Interviewer: The target is a phage tail assembly chaperone from Castellaniella, possibly just one domain of it: MAIKLEPNPTFRATVTIQPPGDGKPFDIDCEFRHKTTEQRDEFAKSTKNDLDAVREILVGWKDDAVPYSDDVLATLIGNYPSAAVAFVGTYLRELMGARRGN

The starting binder is a nanobody, numbered sequentially rather than by an antibody scheme: QVQLQESGGGLVQAGGSLRLSCAASGRTSGIRLVGWFRQAPGKEREFVAAIGWNVNYTNYADSVKGRFTISRDNAKNTVYLQMNSLKPEDTAVYYCAAYVVTSSGFYTFYWGQGTQVTVSS

A model of the two together, with the target as the first chain:
């Protein structure tokens, strides 16, 4: 593997959303922004709600049936109480986690 | 605005179990997510597990899946980490952290002071 002096500007991760009640969880193949410490400080100052917080870290997702858009994201967060937490939690796991490198 | 206190650390033999607690106090209404992180000497702090505060969400680092279980007791504002089948490489200071929306409307983290877990061979 070639040495990378700068991280990729985005990374991919699967986010699992738990529907309300006993509904079956579903996965979303997401792309997230890489943020430096300085960018995270700006993010913290400007964020006003769950949607804004997720939009600051989420670039989009791959789904043929439900393509990504800001309106679709807002609908998802509004309908699924766990969604914003799932996006943020997955982001933290990937950004600060000890993942296997192979 | 949020204070976190870890407890439950100690010395345990390999294969043994411990349960860590993270008690939250202060302005807990803004908490969205609580996570456990750990740091061994000379290493970077790494993610262990996280749980949604008032929503159904859990996630685990690959290295602990099947051995560790995160849970919460909403009445006590406390998050637990049940650690089973402990290994010497689990030795670290364990920190809890809360991802919180503040009264100003921005998101930040509050960290506890940590609790030592030592697993002897």
């Amino acid at each position: 593997m070639a040495i990378k002096l700068e991280p990729n500007p985005t990374f991919r991760a699967t986010v699992t959303i738990q529907p309300p009640g006993d509904g079956k969880p579903f996965d979303i193949d997401c792309e997230f922004r890489h943020k430096t410490t300085e960018q995270r400080d700006e993010f913290a100052k400007s964020t006003k709600n769950d949607l804004d917080a997720v939009r600051e870290i989420l670039v989009g997702w791959k789904d043929d049936a439900v393509p990504y858009s800001d309106d679709v994201l807002a609908t998802l967060i509004g309908n699924y109480p766990s969604a914003a937490v799932a996006f943020v939690g997955t982001y933290l796991r990937e950004l600060m986690g000890a993942r296997r490198g192979n | 605005q949020v204070q976190l206190q870890e407890s439950g650390g100690g010395l345990v033999q390999a294969g043994g179990s411990l349960r860590l607690s993270c008690a939250a106090s202060g302005r807990t209404s803004g908490i969205r997510l609580v996570g456990w992180f750990r740091q061994a000497p000379g290493k970077e702090r790494e993610f262990v597990a996280a749980i949604g505060w008032n929503v159904n969400y859990t996630n685990y680092a690959d290295s602990v899946k099947g051995r560790f279980t995160i849970s919460r007791d909403n009445a006590k504002n406390t998050v637990y980490l049940q650690m089973n089948s402990l290994k010497p490489e689990d030795t670290a200071v364990y920190y809890c952290a809360a991802y919180v929306v503040t009264s100003s409307g921005f998101y930040t983290f509050y960290w506890g002071q940590g609790t030592q877990v030592t697993v002897s061979s």

Where do they meet?

Designer: On a mostly helical surface. The nanobody's CDR2 and framework lie along the target's stretch from P81 to M96, while CDR3 reaches the target's A44 to D50. Every structure and effect here comes from a computer's prediction of the interface, not from measurement. Each variant is compared with the reference, the best design so far.

Interviewer: What happens with R32→F, G52→D and Y57→N?

Designer: Together they are predicted to impair binding, and the model cannot place the binder reliably. In the reference, CDR1's R32 forms a salt bridge with the target's D50. In CDR2, G52 grazes the target's V85, while Y57 rests on its V85, A86 and G89 and hydrogen-bonds to its T90 backbone. Any of the replacements could be responsible.

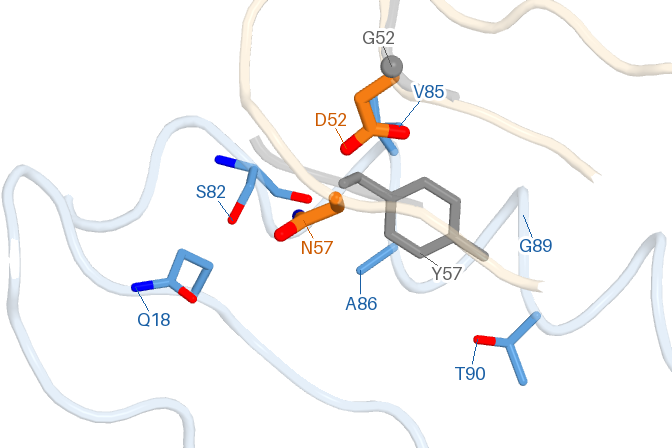
Y57→N and G52→D, overlaid on the reference pose near the target's V85, A86, G89 and T90, with old side chains gray, new ones orange and target residues blue. These views use one predicted model apiece and draw its polar contacts as dashes; the description keeps to bonds found in a majority of the models.

Interviewer: And Y57→R with Y99→V and F109→I?

Designer: That variant is predicted to be strongly deleterious, and it has no dependable pose. Besides Y57, it removes CDR3 rings that lie against the target's V88 (Y99) and L92 (F109). Losing so much aromatic surface may leave this nonpolar face poorly covered.

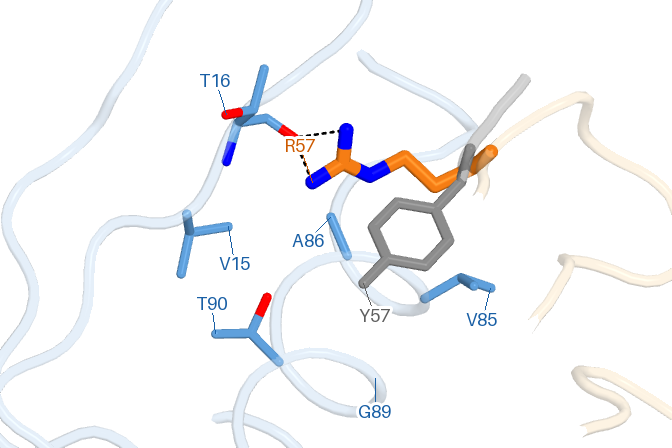
Y57→R beside the target's V85, A86, G89 and T90.

Interviewer: What about G52→M alone?

Designer: Binding is predicted to be impaired, and the docking becomes uncertain. Glycine sits at the edge of the target's V85, possibly with no room for a side chain.

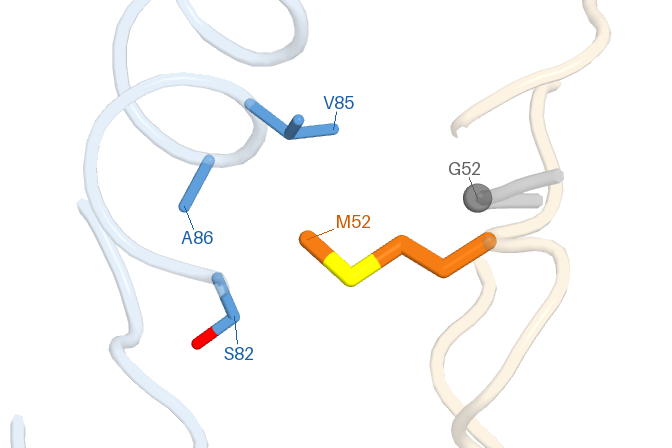
G52→M near the target's S82, V85 and A86.

Interviewer: How do N56→R, G105→S and Y107→F fare?

Designer: They are predicted to be neutral, so the reference stays. In CDR2, R56 keeps the contact with the target's Q18 and adds a hydrogen bond to its G21 backbone. In CDR3, S105 only brushes the target's A44. Without its hydroxyl, residue 107 leaves the target's N49 and D50 for its F43, A44 and I57. Gains and losses may cancel.

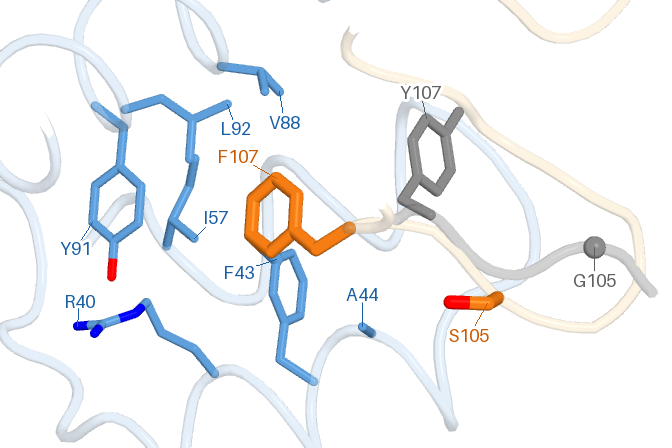
Y107→F and G105→S with the target's F43, A44 and I57.

Interviewer: Suppose we combine V55→H, Y57→W and Y107→S.

Designer: By the model, that variant is less likely to bind, and its placement is unresolved. CDR2's V55 normally nestles against the target's P81, S82 and V85. Larger rings at 55 and 57 might crowd that helix, and serine may not reach the target's D50 as Y107 does.

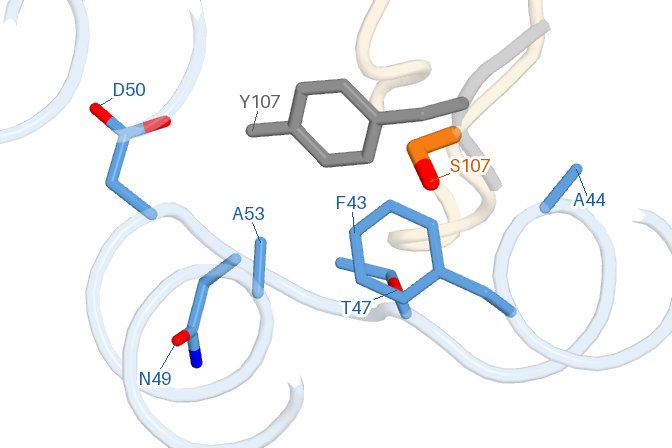
Y107→S near the target's T47, N49 and D50.

Interviewer: What does G52→L do?

Designer: It is predicted to impair binding severely, leaving no convincing pose. As with methionine, I infer that bulk fits badly beside the target's V85, or that the loop needs glycine's backbone freedom.

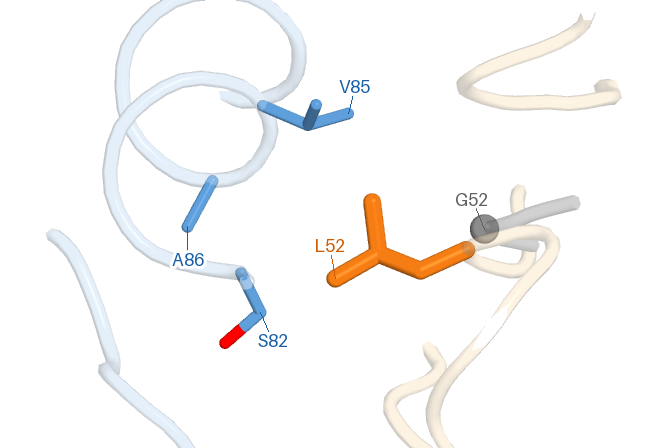
G52→L beside the target's S82, V85 and A86.

Interviewer: And G105→Q?

Designer: The predicted effect is neutral. The glycine skims the target's T47 and K48, and the glutamine merely skims its A44. The binder shifts and its F109 gains contact with the target's M96, but to no net advantage.

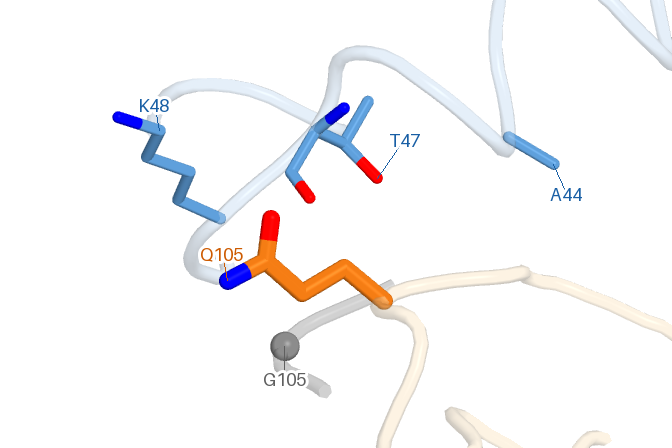
G105→Q with the target's A44, T47 and K48.

Interviewer: What about Y57→T, G105→L and F106→V?

Designer: The set is predicted to be deleterious, with no settled binding position. Small branched side chains replace both Y57 and CDR3's F106, which leans on the target's A44 and K45. Lost packing is plausible, but I can't separate the replacements.

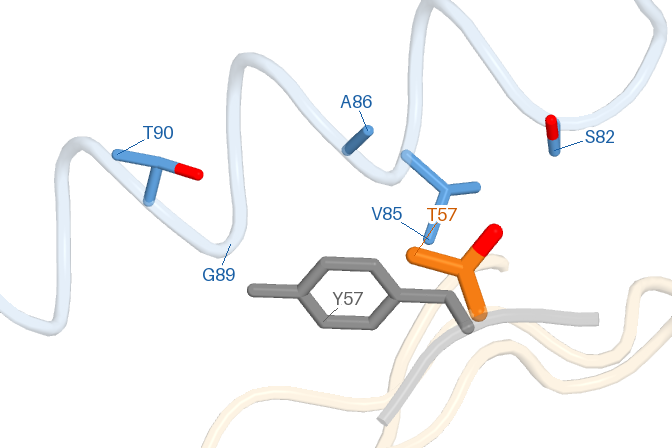
Y57→T beside the target's V85, A86, G89 and T90.

Interviewer: How does G105→D compare?

Designer: It is predicted to be neutral. Aspartate makes only glancing contact with the target's A44. The pose moves, and the binder's Y107 loses its hydrogen bond to the target's D50 without evident cost.

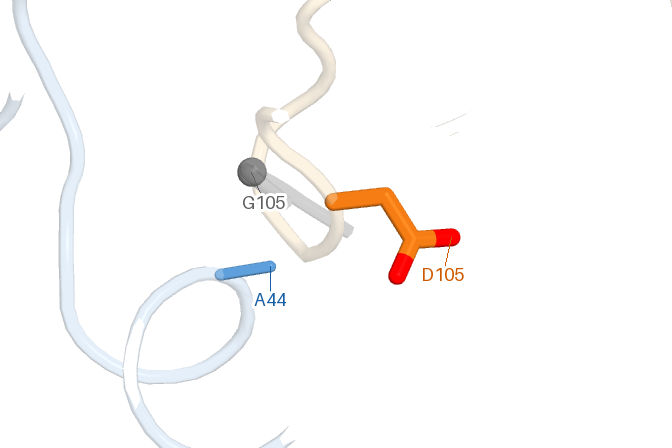
G105→D near the target's A44, with the reference overlaid on the new pose.

Interviewer: Take R32→D, V55→D and N59→Q.

Designer: The model makes this variant less likely to bind and cannot dock it with confidence. D32 could repel the target's D50, and D55 would bring charge to the largely nonpolar patch at its P81 and V85. CDR2's N59 only lightly meets the target's T90 and R93 in the reference, so its role is unclear.

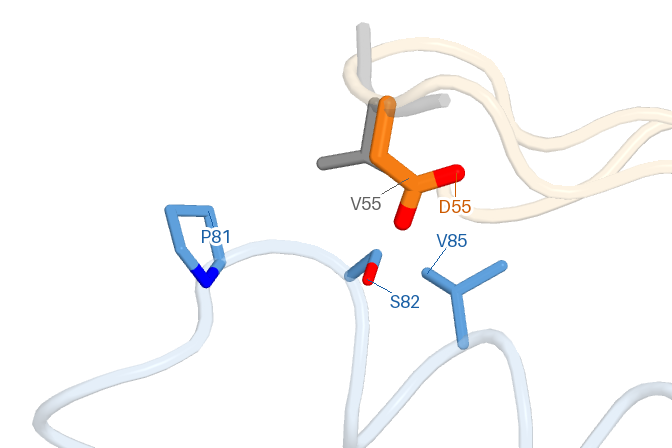
V55→D, overlaid on the reference pose by the target's P81, S82 and V85.

Interviewer: What comes of Y99→W, F106→D and Y107→T?

Designer: They are predicted to improve binding, and this variant becomes the reference. Where Y99 meets the target's V88, the larger W99 also covers its A84 and V85. Residue 106 moves from the target's A44 and K45 to its T47. T107 gives up the hydrogen bond to the target's D50 but bonds to its K48 backbone, partly through its own main chain. The framework's E44 also gains a hydrogen bond to the target's T37 and a salt bridge to its R40. Shorter side chains may let CDR3 settle closer, though the credit belongs to the set.

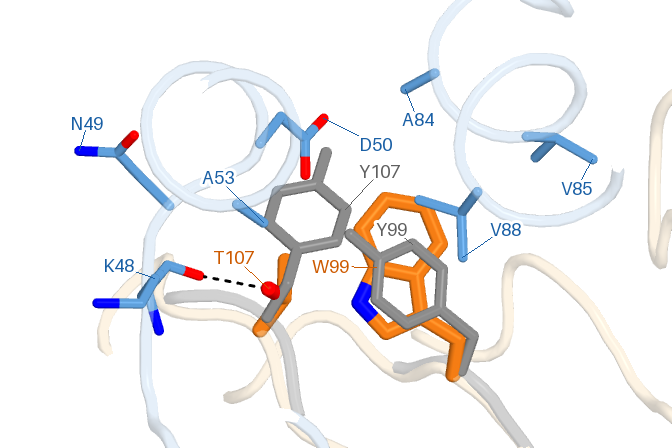
Y107→T and Y99→W with the target's K48, N49, A84, V85 and V88, the earlier binder overlaid on the new pose.

Interviewer: From there, what about L33→N?

Designer: It is predicted to be deleterious. This CDR1 residue still touches the target's V85, and the binder's N56 gains contact with the target's Q18. The contacts show no obvious loss, but a polar amide probably suits a valine neighbor less well than leucine does.

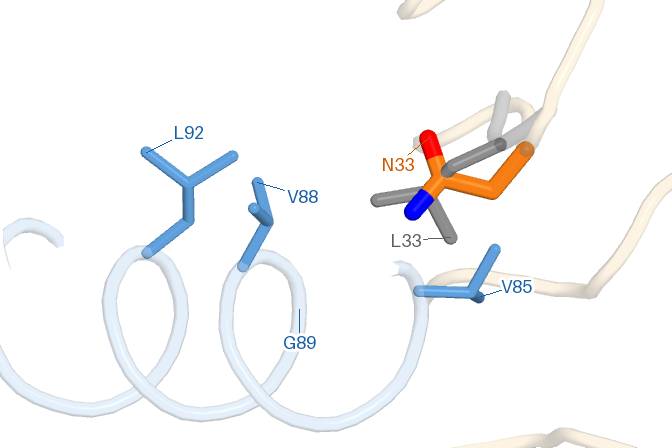
L33→N near the target's V85, V88, G89 and L92.

Interviewer: And L33→V with G105→H and D106→T?

Designer: A large impairment of binding is predicted. V33 stays on the target's V85, H105 makes a main-chain hydrogen bond with its K48, and residue 106 trades its T47 for its K45. The pose shifts, costing the binder's E44 its links to the target's T37 and R40, and the binder's F47 its contact with the target's L92. These framework losses may outweigh the new bond.

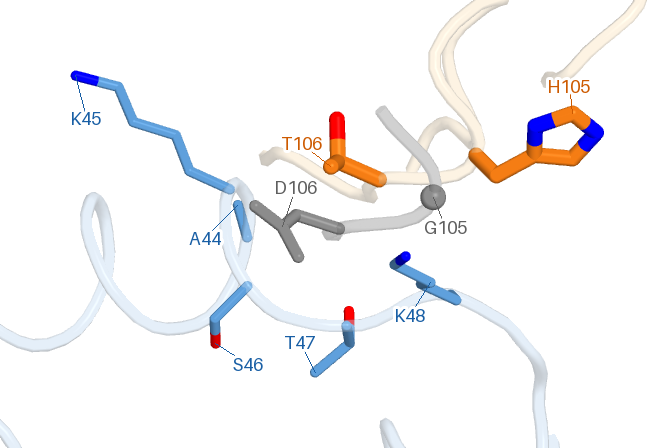
D106→T and G105→H along the target's A44 to K48, the reference overlaid on the new pose.

Interviewer: How about N56→I, V101→R and G105→D?

Designer: These are predicted to be beneficial, and all carry forward into a new reference. I56 lies more fully against the target's Q18. CDR3's V101 hardly reaches the target's D50, whereas the long, positive R101 forms a salt bridge with it. Residue 105 still just grazes the target's K48 and N49. The salt bridge is an appealing explanation, but no variant isolates it.

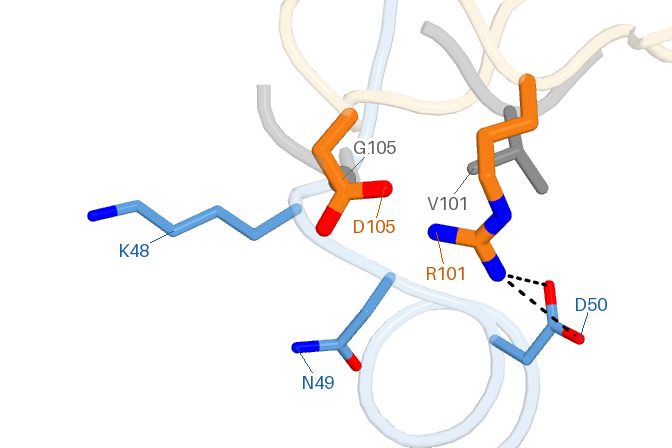
G105→D and V101→R by the target's K48, N49 and D50.

Interviewer: What follows from G52→V, N59→L and R101→E?

Designer: By the model, the variant is far less likely to bind, and no clear pose emerges. Glycine 52 again gains bulk. Leucine cannot make the hydrogen bond that N59 now has with the target's R93, and E101 would set a negative charge against the target's D50. Each could contribute.

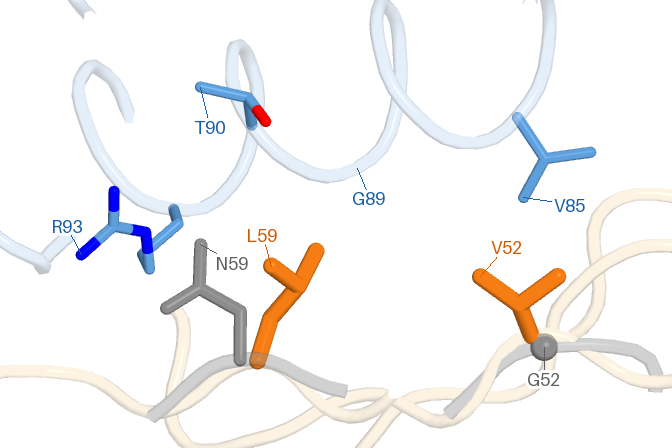
N59→L and G52→V near the target's V85, G89, T90 and R93.

Interviewer: And Y57→P by itself?

Designer: That is predicted to impair binding. Tyrosine covers the target's V85, A86 and G89 and hydrogen-bonds to the backbone of its G89 and T90, while proline makes only faint contact nearby. The binder's Y60 and D62 also lose hold of the target's R93, and L33 loses the target's V88. The tyrosine seems to steady its surroundings, although proline may also distort the backbone.

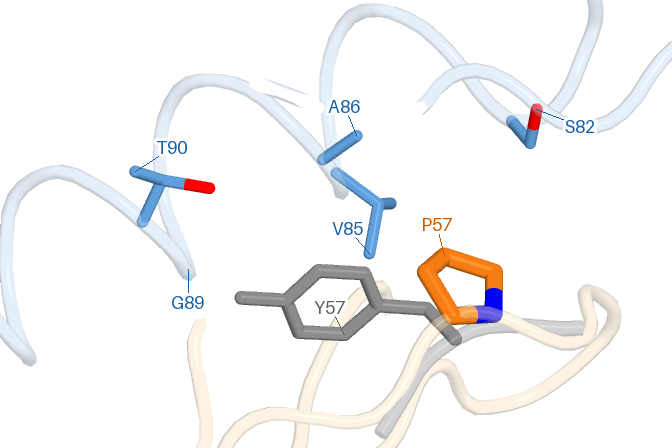
Y57→P beside the target's S82, V85, A86, G89 and T90.

Interviewer: What does R32→L do?

Designer: It is predicted to be strongly beneficial, and it joins the reference. The salt bridge to the target's D50 disappears, and leucine scarcely contacts the target's V85, so the gain seems indirect. The binder's W99 moves off the target's V85 and onto its D50, T108 hydrogen-bonds to the target's S46 backbone, and D62 gains a salt bridge with the target's R99. With R101 already paired to the target's D50, another arginine there may have been redundant or crowding.

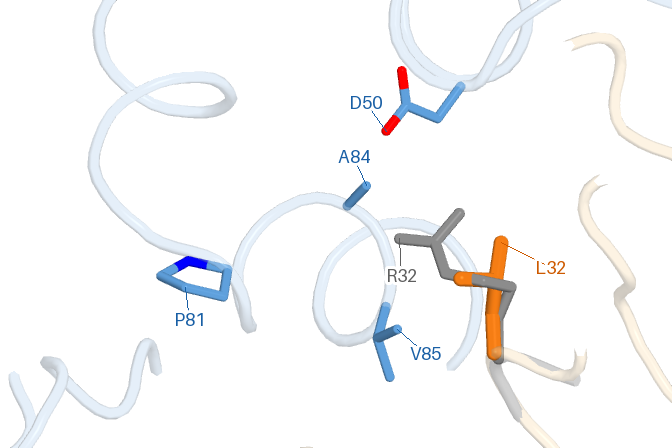
R32→L near the target's D50, P81, A84 and V85.

Interviewer: What about G52→F, D106→G and T108→S?

Designer: They are predicted to be highly deleterious, and the model finds no trustworthy arrangement. Glycine removes the side chain that D106 lays against the target's T47 and K48. Serine could in principle keep T108's hydrogen bonds to the target's A44 and S46 backbone. Given the single replacements at 52, phenylalanine is a likely contributor.

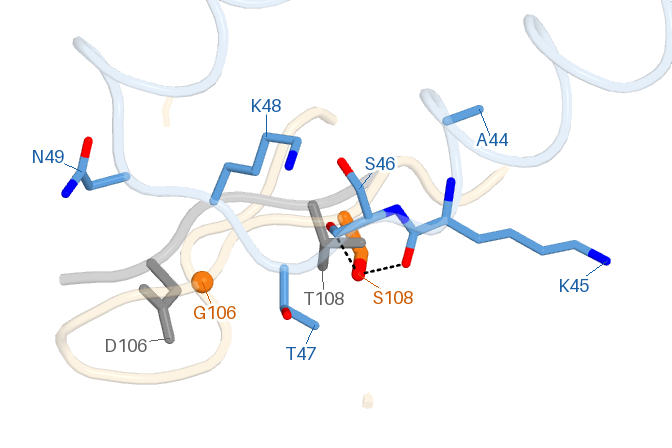
T108→S and D106→G along the target's A44 to N49.

Interviewer: And L33→M, T107→G and T108→P?

Designer: Binding is predicted to be greatly impaired. M33 keeps the target's V85 and V88 and adds its G89. But G107 loses the hydrogen bonds to the target's K48, and P108, with neither a hydroxyl nor a backbone NH, only presses against its A44 to S46. The binder's Y57 loses its bond to the target's G89, and D62 its bridge to the target's R99. New packing elsewhere apparently cannot compensate.

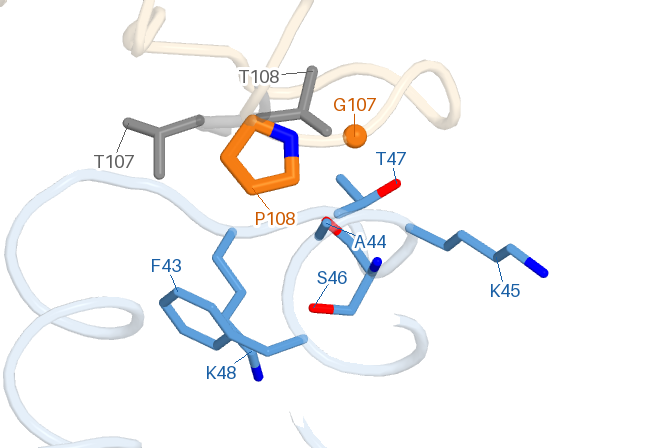
T107→G and T108→P along the target's F43 to K48, the reference overlaid on the new pose.

Interviewer: Which design comes out best overall?

Designer: The one carrying R32→L, N56→I, Y99→W, V101→R, G105→D, F106→D and Y107→T. By the model it is far more likely to bind than the start, and its interface is predicted with confidence: QVQLQESGGGLVQAGGSLRLSCAASGRTSGILLVGWFRQAPGKEREFVAAIGWNVIYTNYADSVKGRFTISRDNAKNTVYLQMNSLKPEDTAVYYCAAWVRTSSDDTTFYWGQGTQVTVSS

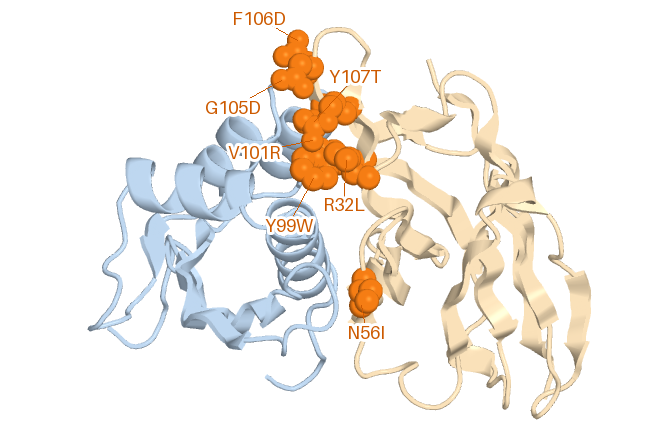
The whole final complex, with the target pale blue, the binder pale orange and side chains that differ from the start as orange spheres.

Interviewer: So what does this target want from a binder?

Designer: The predictions favor nonpolar and aromatic cover for the target's P81 to M96, supplied by the binder's L33, V55, Y57, W99 and F109 and the framework's F37 and F47. Tyrosine at 57 also bonds to the helix backbone, and glycine at 52 appears to allow the close fit.

Around that core, they favor matched polar partners: the binder's R101 for the target's D50, N59 and D62 for its R93, and D62 again for its R99. Compact residues at binder positions 106 to 108 follow the target's A44 to K48, with the threonines hydrogen-bonding to its backbone, though that evidence comes from combined replacements. Once R101 is present, leucine is preferred to arginine at 32, while 105 accepts several polar side chains.

They argue against bulk at 52, giving up Y57, a polar residue at 33 and, less certainly, acids facing the target's D50 or removal of the threonines' hydrogen bonds.